# Designing a minibinder for a ricin B lectin domain

The target is a ricin B lectin domain-containing protein from Sphaerobolus stellatus.

Target sequence: MSIIGHYNIFSAAPGQLSTFIGQVPQTSPPPDILVLVQPPEVPAEIWTVKSTDTDKFIVCAERSPPSNYCWILKENGLFVSATSPPTAFFIVQVEDGNVLITVPQQDLALTLSEEELDEDGLPPISANPINFSENQRWTFQALGLD

Starting binder: SKRKEWLEKLRKLLKIVKEKHPEIYSEYSKKYSGLWETYEEMYEFLVEFLKEKGLEKYIKEVQ

Predicted structure:
Amino acid sequence: MSIIGHYNIFSAAPGQLSTFIGQVPQTSPPPDILVLVQPPEVPAEIWTVKSTDTDKFIVCAERSPPSNYCWILKENGLFVSATSPPTAFFIVQVEDGNVLITVPQQDLALTLSEEELDEDGLPPISANPINFSENQRWTFQALGLD
Amino acid sequence: SKRKEWLEKLRKLLKIVKEKHPEIYSEYSKKYSGLWETYEEMYEFLVEFLKEKGLEKYIKEVQ
């Protein structure tokens, strides 16, 4: 089964917050932008999941003009970057069609942090030890492409 | 924060539109998905979009 494709990506935790990037400054080079969450009623970001030359994946924003704004994990959060090599992740299927997004060679999973809220009162994304909680589970909602 | 306030207004109005007119919600979502605007600007675009569709009655429900 291939996870390659175009998706909206939601947390499986209550509220089903979606991942997105905010306003992108029109600079050269484009800056690294923190990946955020927002309520599911707001139009979701379109992400493209691509395979590497192994069984790992990179995740890139589908924004226009076409850019390689792909996920890069930093010590202070998940970012998109157009200038740094993307982080390759394992995408591990778990029950009920959810996935864990794990960091290779580290027992860490992308996690919606419950204790630390951002300026909008929303939880940030961090990489935490794998515990299979709802805040480490994500739903990849496949898009019917036109 | 003001950003949080605009986000809540935007979310509430979109929830109503999605429930009452899912086809109109889909059109808005397709047009503005991945948009680089602020929540205030997205709300203002939504208001104009709803007026064009003759659905301005829902705007009053979130004001």

All structures and binding effects described here are computed predictions; none has been measured.

## The first helix and its neighbors

Step 1 applies R11N, Y25D and M42Y to the starting binder, our first baseline. R11 lies against target P39 and E41, Y25 in helix 2 hydrogen-bonds to the backbone of target E41, and M42 in helix 3 rests on target P43. Do these mutations make a weaker binder?

Result: Yes, far weaker by prediction, with no reliable bound structure. Asparagine and aspartate may be too short to reach their partners, though the mutations cannot be judged separately.

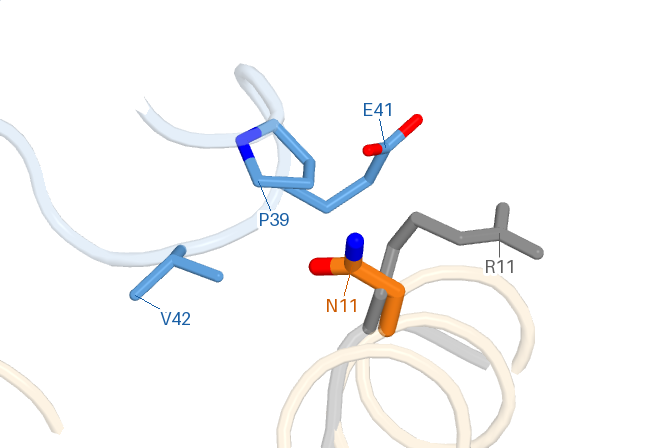
R11N near target P39, E41 and V42, overlaid on the baseline pose, with the old side chain gray, the new one orange and target residues blue. Only one of the repeated predictions is pictured each time, with dashes for its possible hydrogen bonds; the discussion ignores those that don't recur across predictions.

Step 2 tries S1V, L10E and W36F. S1 grazes target E119 and D120, L10 in helix 1 sits on target V42, and the loop residue W36 brushes target G22, Q23 and R63. Does the binder stick better?

Result: No, predicted binding is worse, and its placement becomes uncertain. A charged glutamate against the nonpolar valine is one plausible cause.

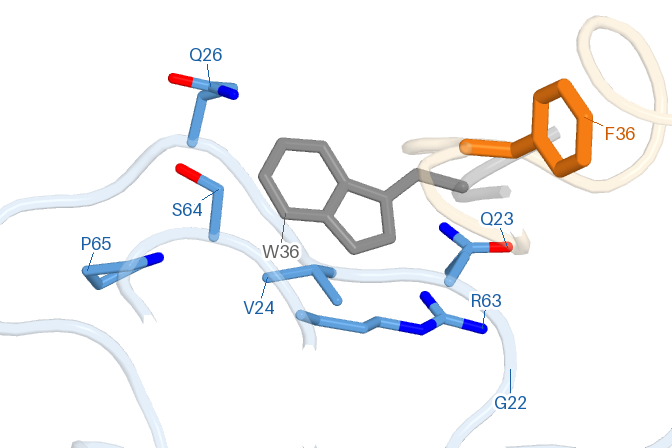
W36F among target residues including G22, Q23 and R63.

Step 3 combines L10A, R11E and W36P, replacing side chains that meet target V42, target P39 and E41, and target G22, Q23 and R63, respectively. Are they tolerated without loss of affinity?

Result: No, much of the predicted affinity is lost, and no dependable complex emerges. Alanine and proline offer less nonpolar surface, while the new glutamate may repel target E41.

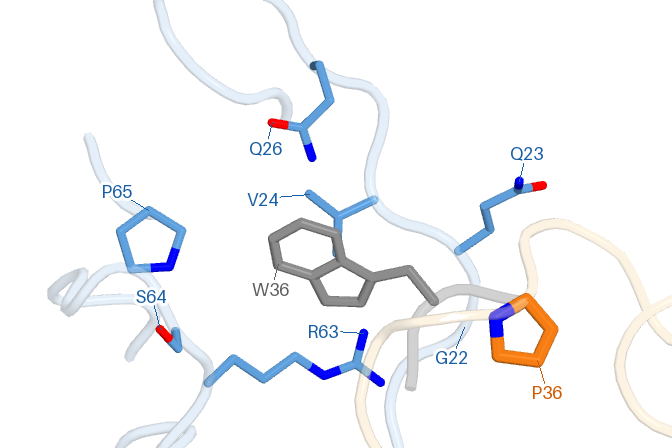
W36P overlaid on the baseline pose, near target G22, Q23 and R63.

Step 4 makes L35Y and T38L in the loop before helix 3. L35 only skims target R63, and T38 skims target Q23. What is your call: keep, cut or indifferent?

Result: Keep; predicted binding improves, and this becomes the baseline. L38 presses against target Q23, which Y35 touches lightly. The G34 backbone switches its hydrogen bond from target R63 to Q23, and W36 settles against target G22 and E45. Meanwhile, S33 loses its hydrogen bond to target A44, and R3 packs less against target D120. The larger side chains may reseat the loop, but neither earns the credit alone.

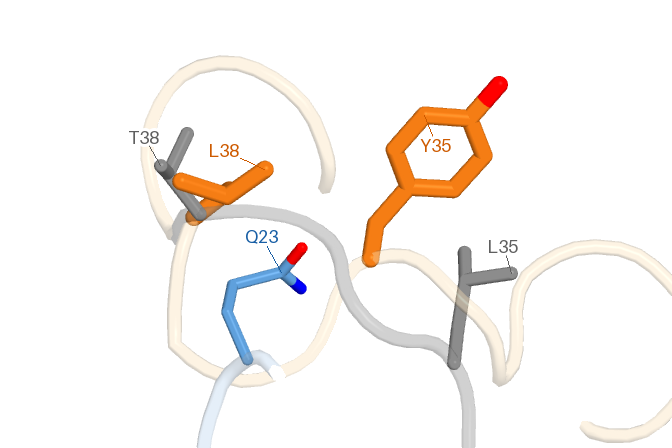
T38L and L35Y beside target Q23.

Step 5 introduces R3I and R11F in helix 1. R3 forms a salt bridge with target D120, while R11 now has one with target E41 and also lies on target P39. Is this pair harmful or helpful?

Result: Very harmful, the prediction suggests, leaving no trustworthy docking position. Neither replacement can pair with an acid, so the lost salt bridges are a likely reason.

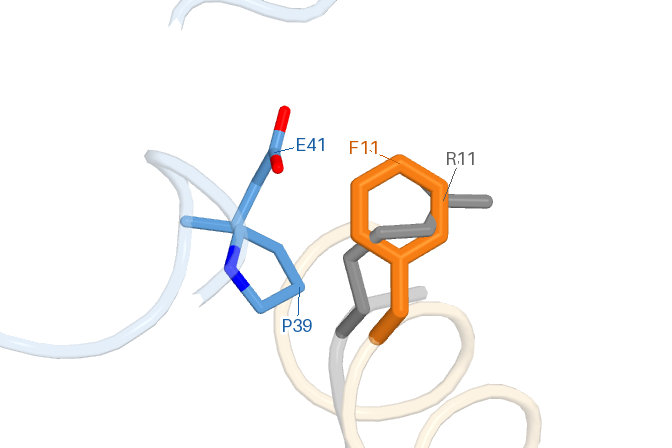
R11F beside target P39 and E41.

## The second helix and the central loop

Step 6 brings L10Y, Y25E and E37F. L10 covers target V42, and Y25 bonds to the target E41 backbone. The loop residue E37 lies against target F20 and G22 and hydrogen-bonds to the target Q23 backbone. Would you expect a weaker binder?

Result: Yes, the modelled binder is much weaker and has no well-defined placement. Tyrosine may be too bulky at position 10, and glutamate at 25 would bring negative charge toward target E41.

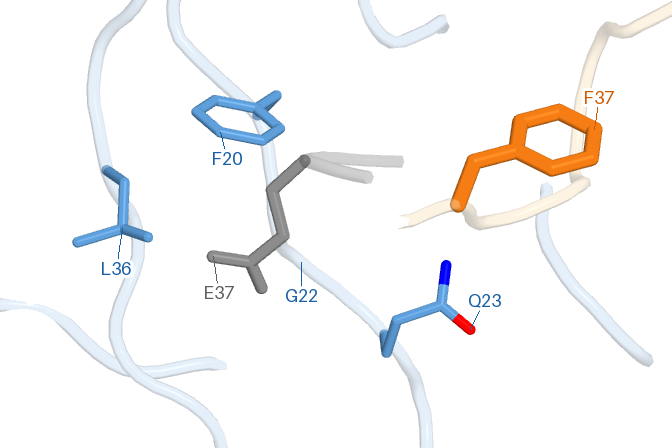
E37F overlaid on the baseline pose, near target F20, G22, Q23 and L36.

Step 7 tests K15R, S29L and G34H. K15 in helix 1 leans on target E41, S29 in helix 2 meets target P43, and the G34 backbone hydrogen-bonds to target Q23. In your view, does the binder hold on better?

Result: No, computed binding is far worse, without a convincing complex. K15R preserves charge, so suspicion falls more on the others: leucine may crowd the proline, and histidine may disfavor a loop shape that glycine allows.

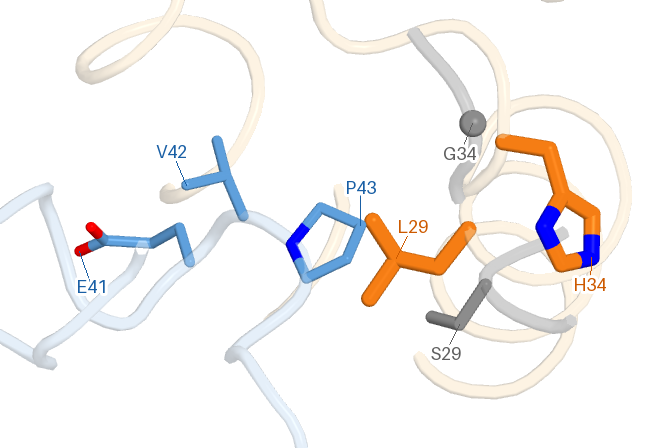
S29L and G34H, with target E41, V42 and P43.

Step 8 pairs R3I with W36R. R3 bridges to target D120. W36 nestles among target G22, P43, A44, E45 and R63, and its backbone hydrogen-bonds to target Q23. Does affinity survive?

Result: No, predicted affinity drops sharply, and the binding position is unresolved. Besides the missing salt bridge, arginine probably substitutes poorly for a broad aromatic ring, especially beside the positive target R63.

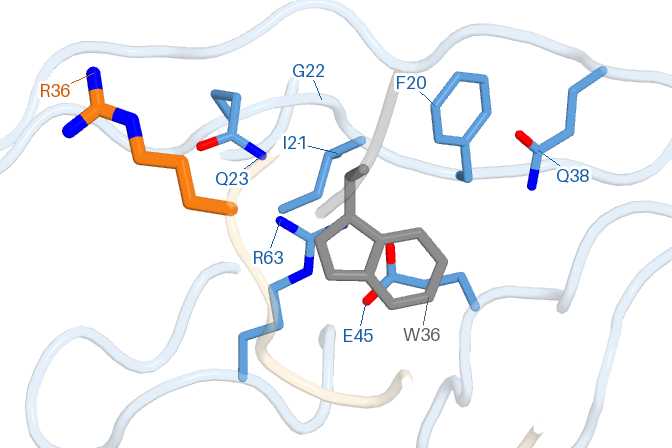
W36R overlaid on the baseline pose, near target residues including G22, Q23, E45 and R63.

Step 9 makes L14M and Y25F. L14 in helix 1 rests against target E41, whose backbone hydrogen-bonds with Y25. Keep, cut or indifferent?

Result: Cut; predicted binding worsens greatly, and no credible arrangement remains. Both mutations look conservative, but phenylalanine lacks the hydroxyl that makes tyrosine's hydrogen bond. That small group may matter a lot, although L14M could share the blame.

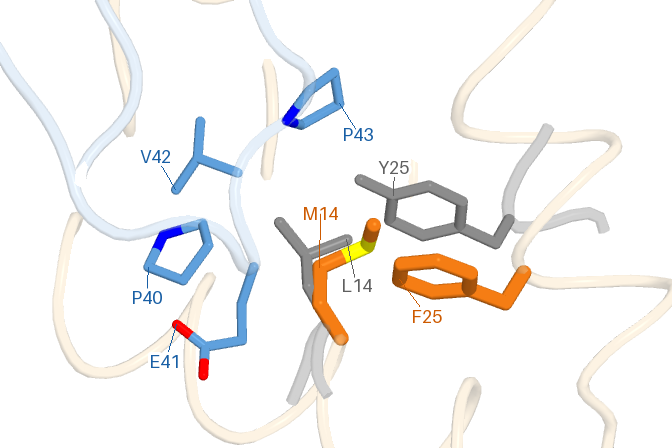
L14M and Y25F beside target P40, E41, V42 and P43.

Step 10 tries K4N and Y25M. K4 in helix 1 lies against target D120, and Y25 holds the target E41 backbone. Harmful or helpful?

Result: Strongly harmful in the model, which cannot place the binder reliably. Like aspartate, glutamate and phenylalanine, methionine lacks tyrosine's hydroxyl on a long, rigid ring, a possible common cause. K4N also removes a positive charge near an acid.

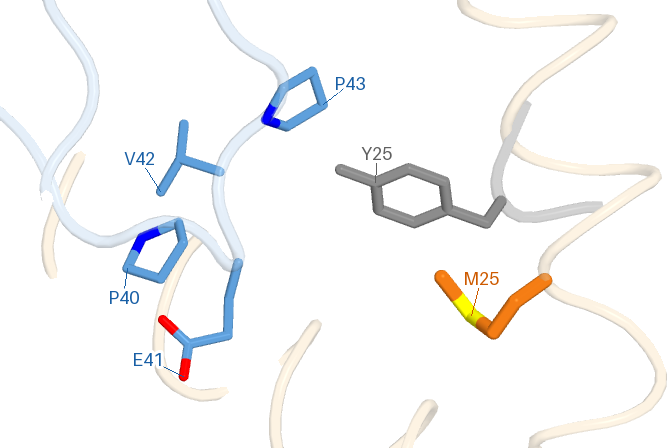
Y25M beside target P40, E41, V42 and P43.

## The amino terminus and the loop before helix 3

Step 11 applies R3Q and Y35D. R3 pairs with target D120, while Y35 makes only glancing contact with target Q23. Might this weaken the binder?

Result: Yes, it is predicted to be far weaker, with no settled binding mode. Glutamine is polar but cannot form a salt bridge, which hints that position 3 needs charge. Losing the ring at 35 could also unsettle the loop.

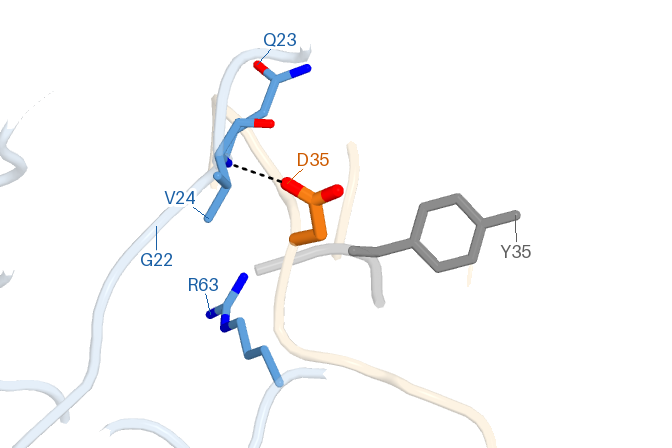
Y35D near target G22, Q23, V24 and R63.

Step 12 makes K4L and L10R, replacing the lysine against target D120 and the leucine against target V42. Does the binder stick better now?

Result: No, expected binding is much worse, and the complex is poorly defined. Glutamate, alanine, tyrosine and arginine at position 10 have all accompanied losses. Target V42 seems to favor a medium-sized nonpolar partner, though other mutations were always present.

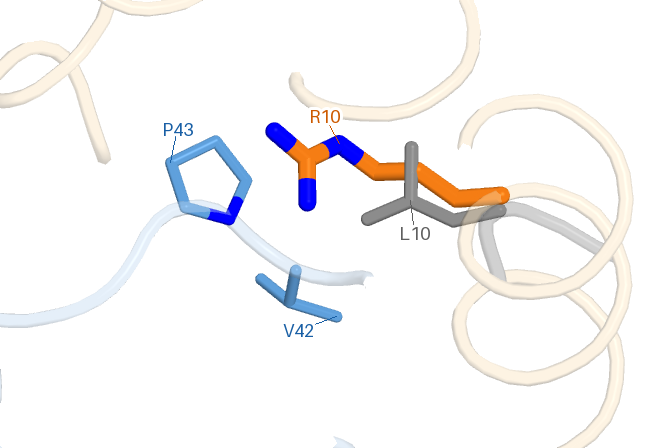
L10R overlaid on the baseline pose, beside target V42 and P43.

Step 13 combines E37L, L38T and M42L. E37 contacts target F20 and G22 and bonds to the target Q23 backbone. L38, which here returns to its starting threonine, presses on target Q23, and M42 lightly touches target V42 and P43. Are these tolerated without loss of affinity?

Result: Yes, and predicted affinity even improves greatly, giving a new baseline. L37 and T38 only graze target Q23, and L42 keeps methionine's light contacts. The binder as a whole shifts, however. S1 gains a hydrogen bond to target D120, and R3 packs against target Q23 and D120. R11 leaves target E41, S29 leaves target P43, and G34 gives up its bond to target Q23.

The mutated residues' own contacts do not explain the gain. Releasing E37's hold may let the binder find a better seat, but no mutation is isolated.

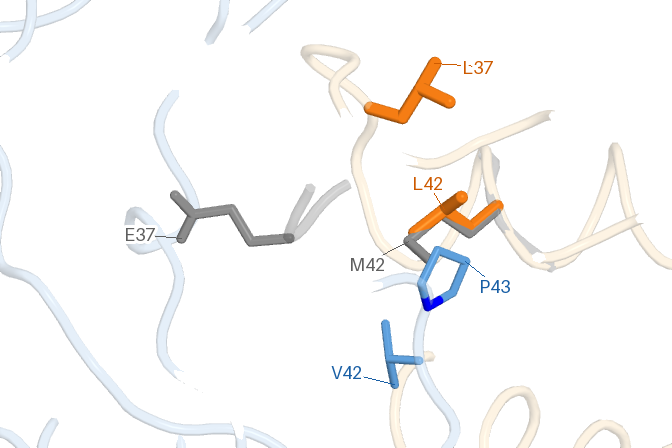
E37L and M42L in the superimposed designs, with target V42 and P43.

Step 14 introduces R3I, K4Y and L14S. R3 now lies against target Q23 and D120, still with its salt bridge to the latter. K4 brushes target D120, and L14 rests on target E41. Your call: keep, cut or indifferent?

Result: Cut; computed binding falls steeply, and no reliable pose is found. Removing both positive charges near target D120 is a plausible cause, and serine is probably too small to replace leucine's packing.

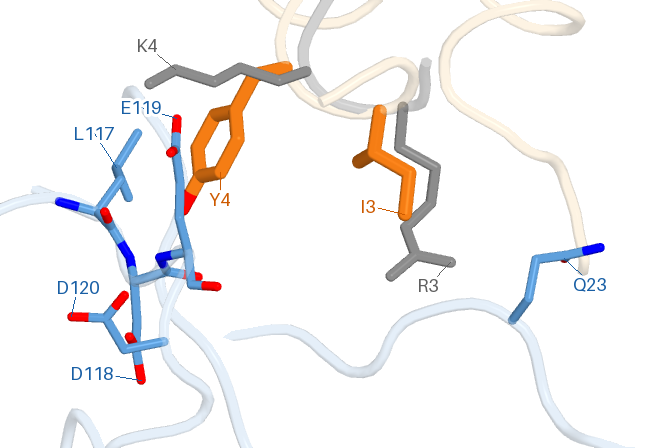
R3I and K4Y near target Q23 and the stretch from L117 to D120.

## The rim and the outer surface

Step 15 tests R11K and K15E. In this baseline, R11 lies on target P39 and K15 on target E41. Are the mutations harmful or helpful?

Result: Neither, apparently; predicted binding is about the same, and the baseline stays. K11 still covers target P39. E15 stays against target E41 despite their like charges, and the Y35 backbone gains a hydrogen bond to target R63. Lysine preserves arginine's long chain and positive charge, which may be why it is tolerated where asparagine, glutamate and phenylalanine accompanied losses on earlier baselines.

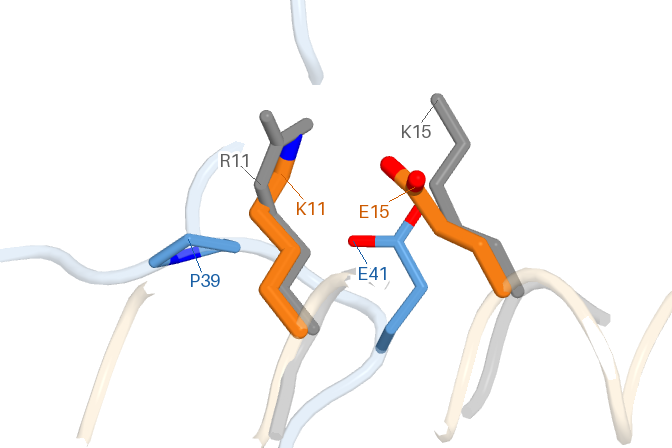
R11K and K15E beside target P39 and E41.

Step 16 makes K15E, Y43F and K53R. K15 leans on target E41, while Y43 and K53 in helix 3 have no lasting contact with the target. Is the binder any weaker?

Result: Not weaker, just about equivalent by prediction, so nothing is carried forward. E15 again sits near target E41, F43 and R53 make no stable contact, and the Y35 bond to target R63 reappears. Water at the rim may screen the repulsion between the glutamates.

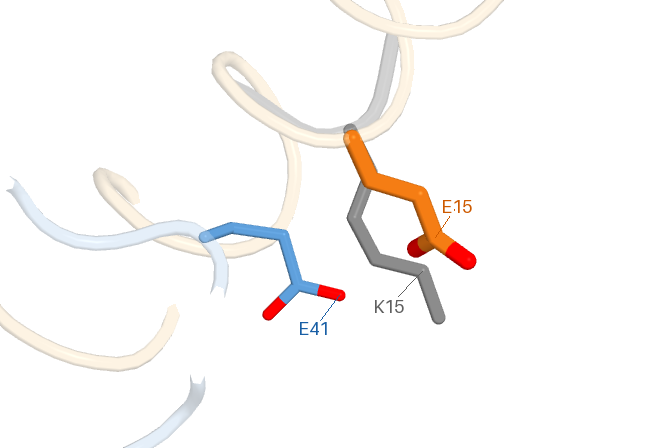
K15E beside target E41.

Step 17 tries S26E in helix 2 and E61K in helix 4. Neither original residue touches the target consistently. Do you think the binder sticks better?

Result: No, predicted binding stays roughly where it was, as does the baseline. The new side chains also stay clear of the target, which probably explains why their charges matter little.

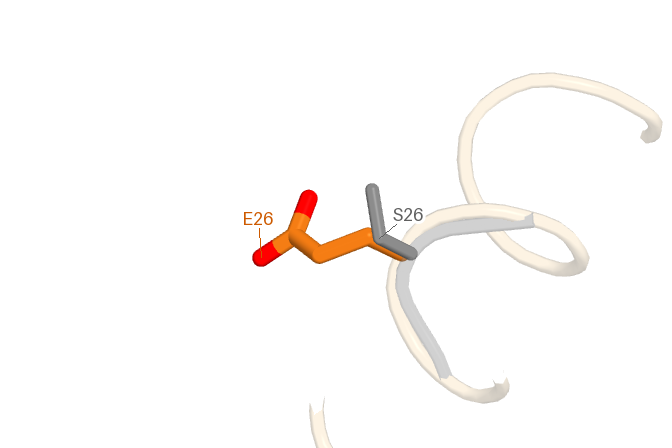
S26E, with no target residue close enough to draw.

Step 18 combines H21E, Y35P and L37E, all in loops. H21 has no persistent target contact, Y35 now rests on target S64, and L37 skims target Q23. Is affinity preserved?

Result: No, the predicted loss is large, and the binder's position becomes uncertain. Proline removes the aromatic ring and restricts the backbone, possibly distorting the loop. Restoring E37 may also undo part of step 13, though earlier baselines docked with glutamate there.

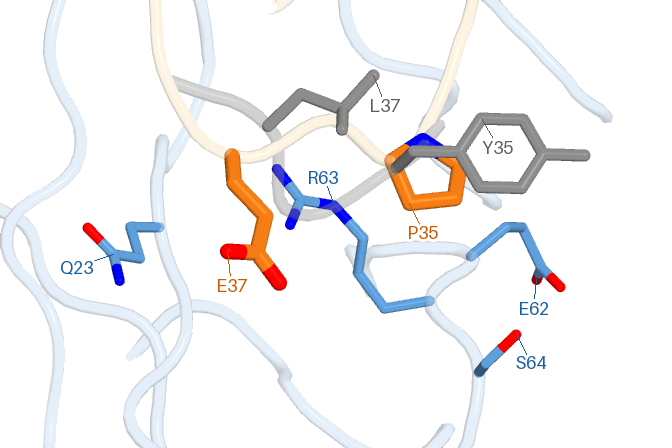
Y35P and L37E near target Q23, E62, R63 and S64.

## What the target asks of a binder

The best design comes from step 13. It differs from the start by L35Y, E37L and M42L, is predicted to bind far better, and has a confidently modelled interface.

Final binder: SKRKEWLEKLRKLLKIVKEKHPEIYSEYSKKYSGYWLTYEELYEFLVEFLKEKGLEKYIKEVQ

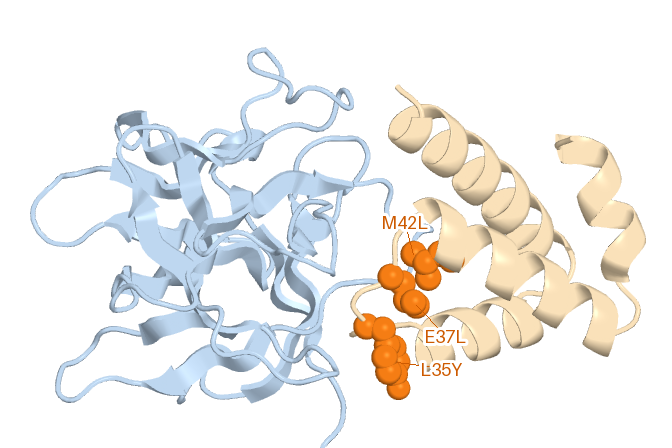
The final complex, with the target pale blue, the binder pale orange and side chains that differ from the start as orange spheres.

The predictions favor a binder that covers the target loop from P39 to P43. Binder L7 and a long, positive residue at 11 lie on target P39, L10 covers target V42, and L14 and Y28 meet target E41 and P43, respectively. Y25 adds its hydrogen bond to the target E41 backbone. Near target D120, they favor arginine at binder position 3 for the salt bridge, with S1 hydrogen-bonding alongside.

In the central loop, they favor a glycine followed by aromatics. The G34 backbone bonds to the target S64 backbone, Y35 rests on target S64, and W36 lies against target R63, P65 and Y69. Just beyond, Y39 meets target F20 and Q23 and hydrogen-bonds to target Q38. Leucines at 37 and 42 are favored together with threonine at 38, perhaps for how they seat the binder.

The predictions argue against removing the charge at binder position 3, changing the size or polarity of L10, dropping the Y25 hydroxyl, replacing W36, or putting proline or bulk into the loop at 35 and 34, respectively. Because the mutations came in groups, these warnings are inferences from patterns. Binder positions 15, 26, 43, 53 and 61 appear more forgiving, at least of the substitutions tried on the final design.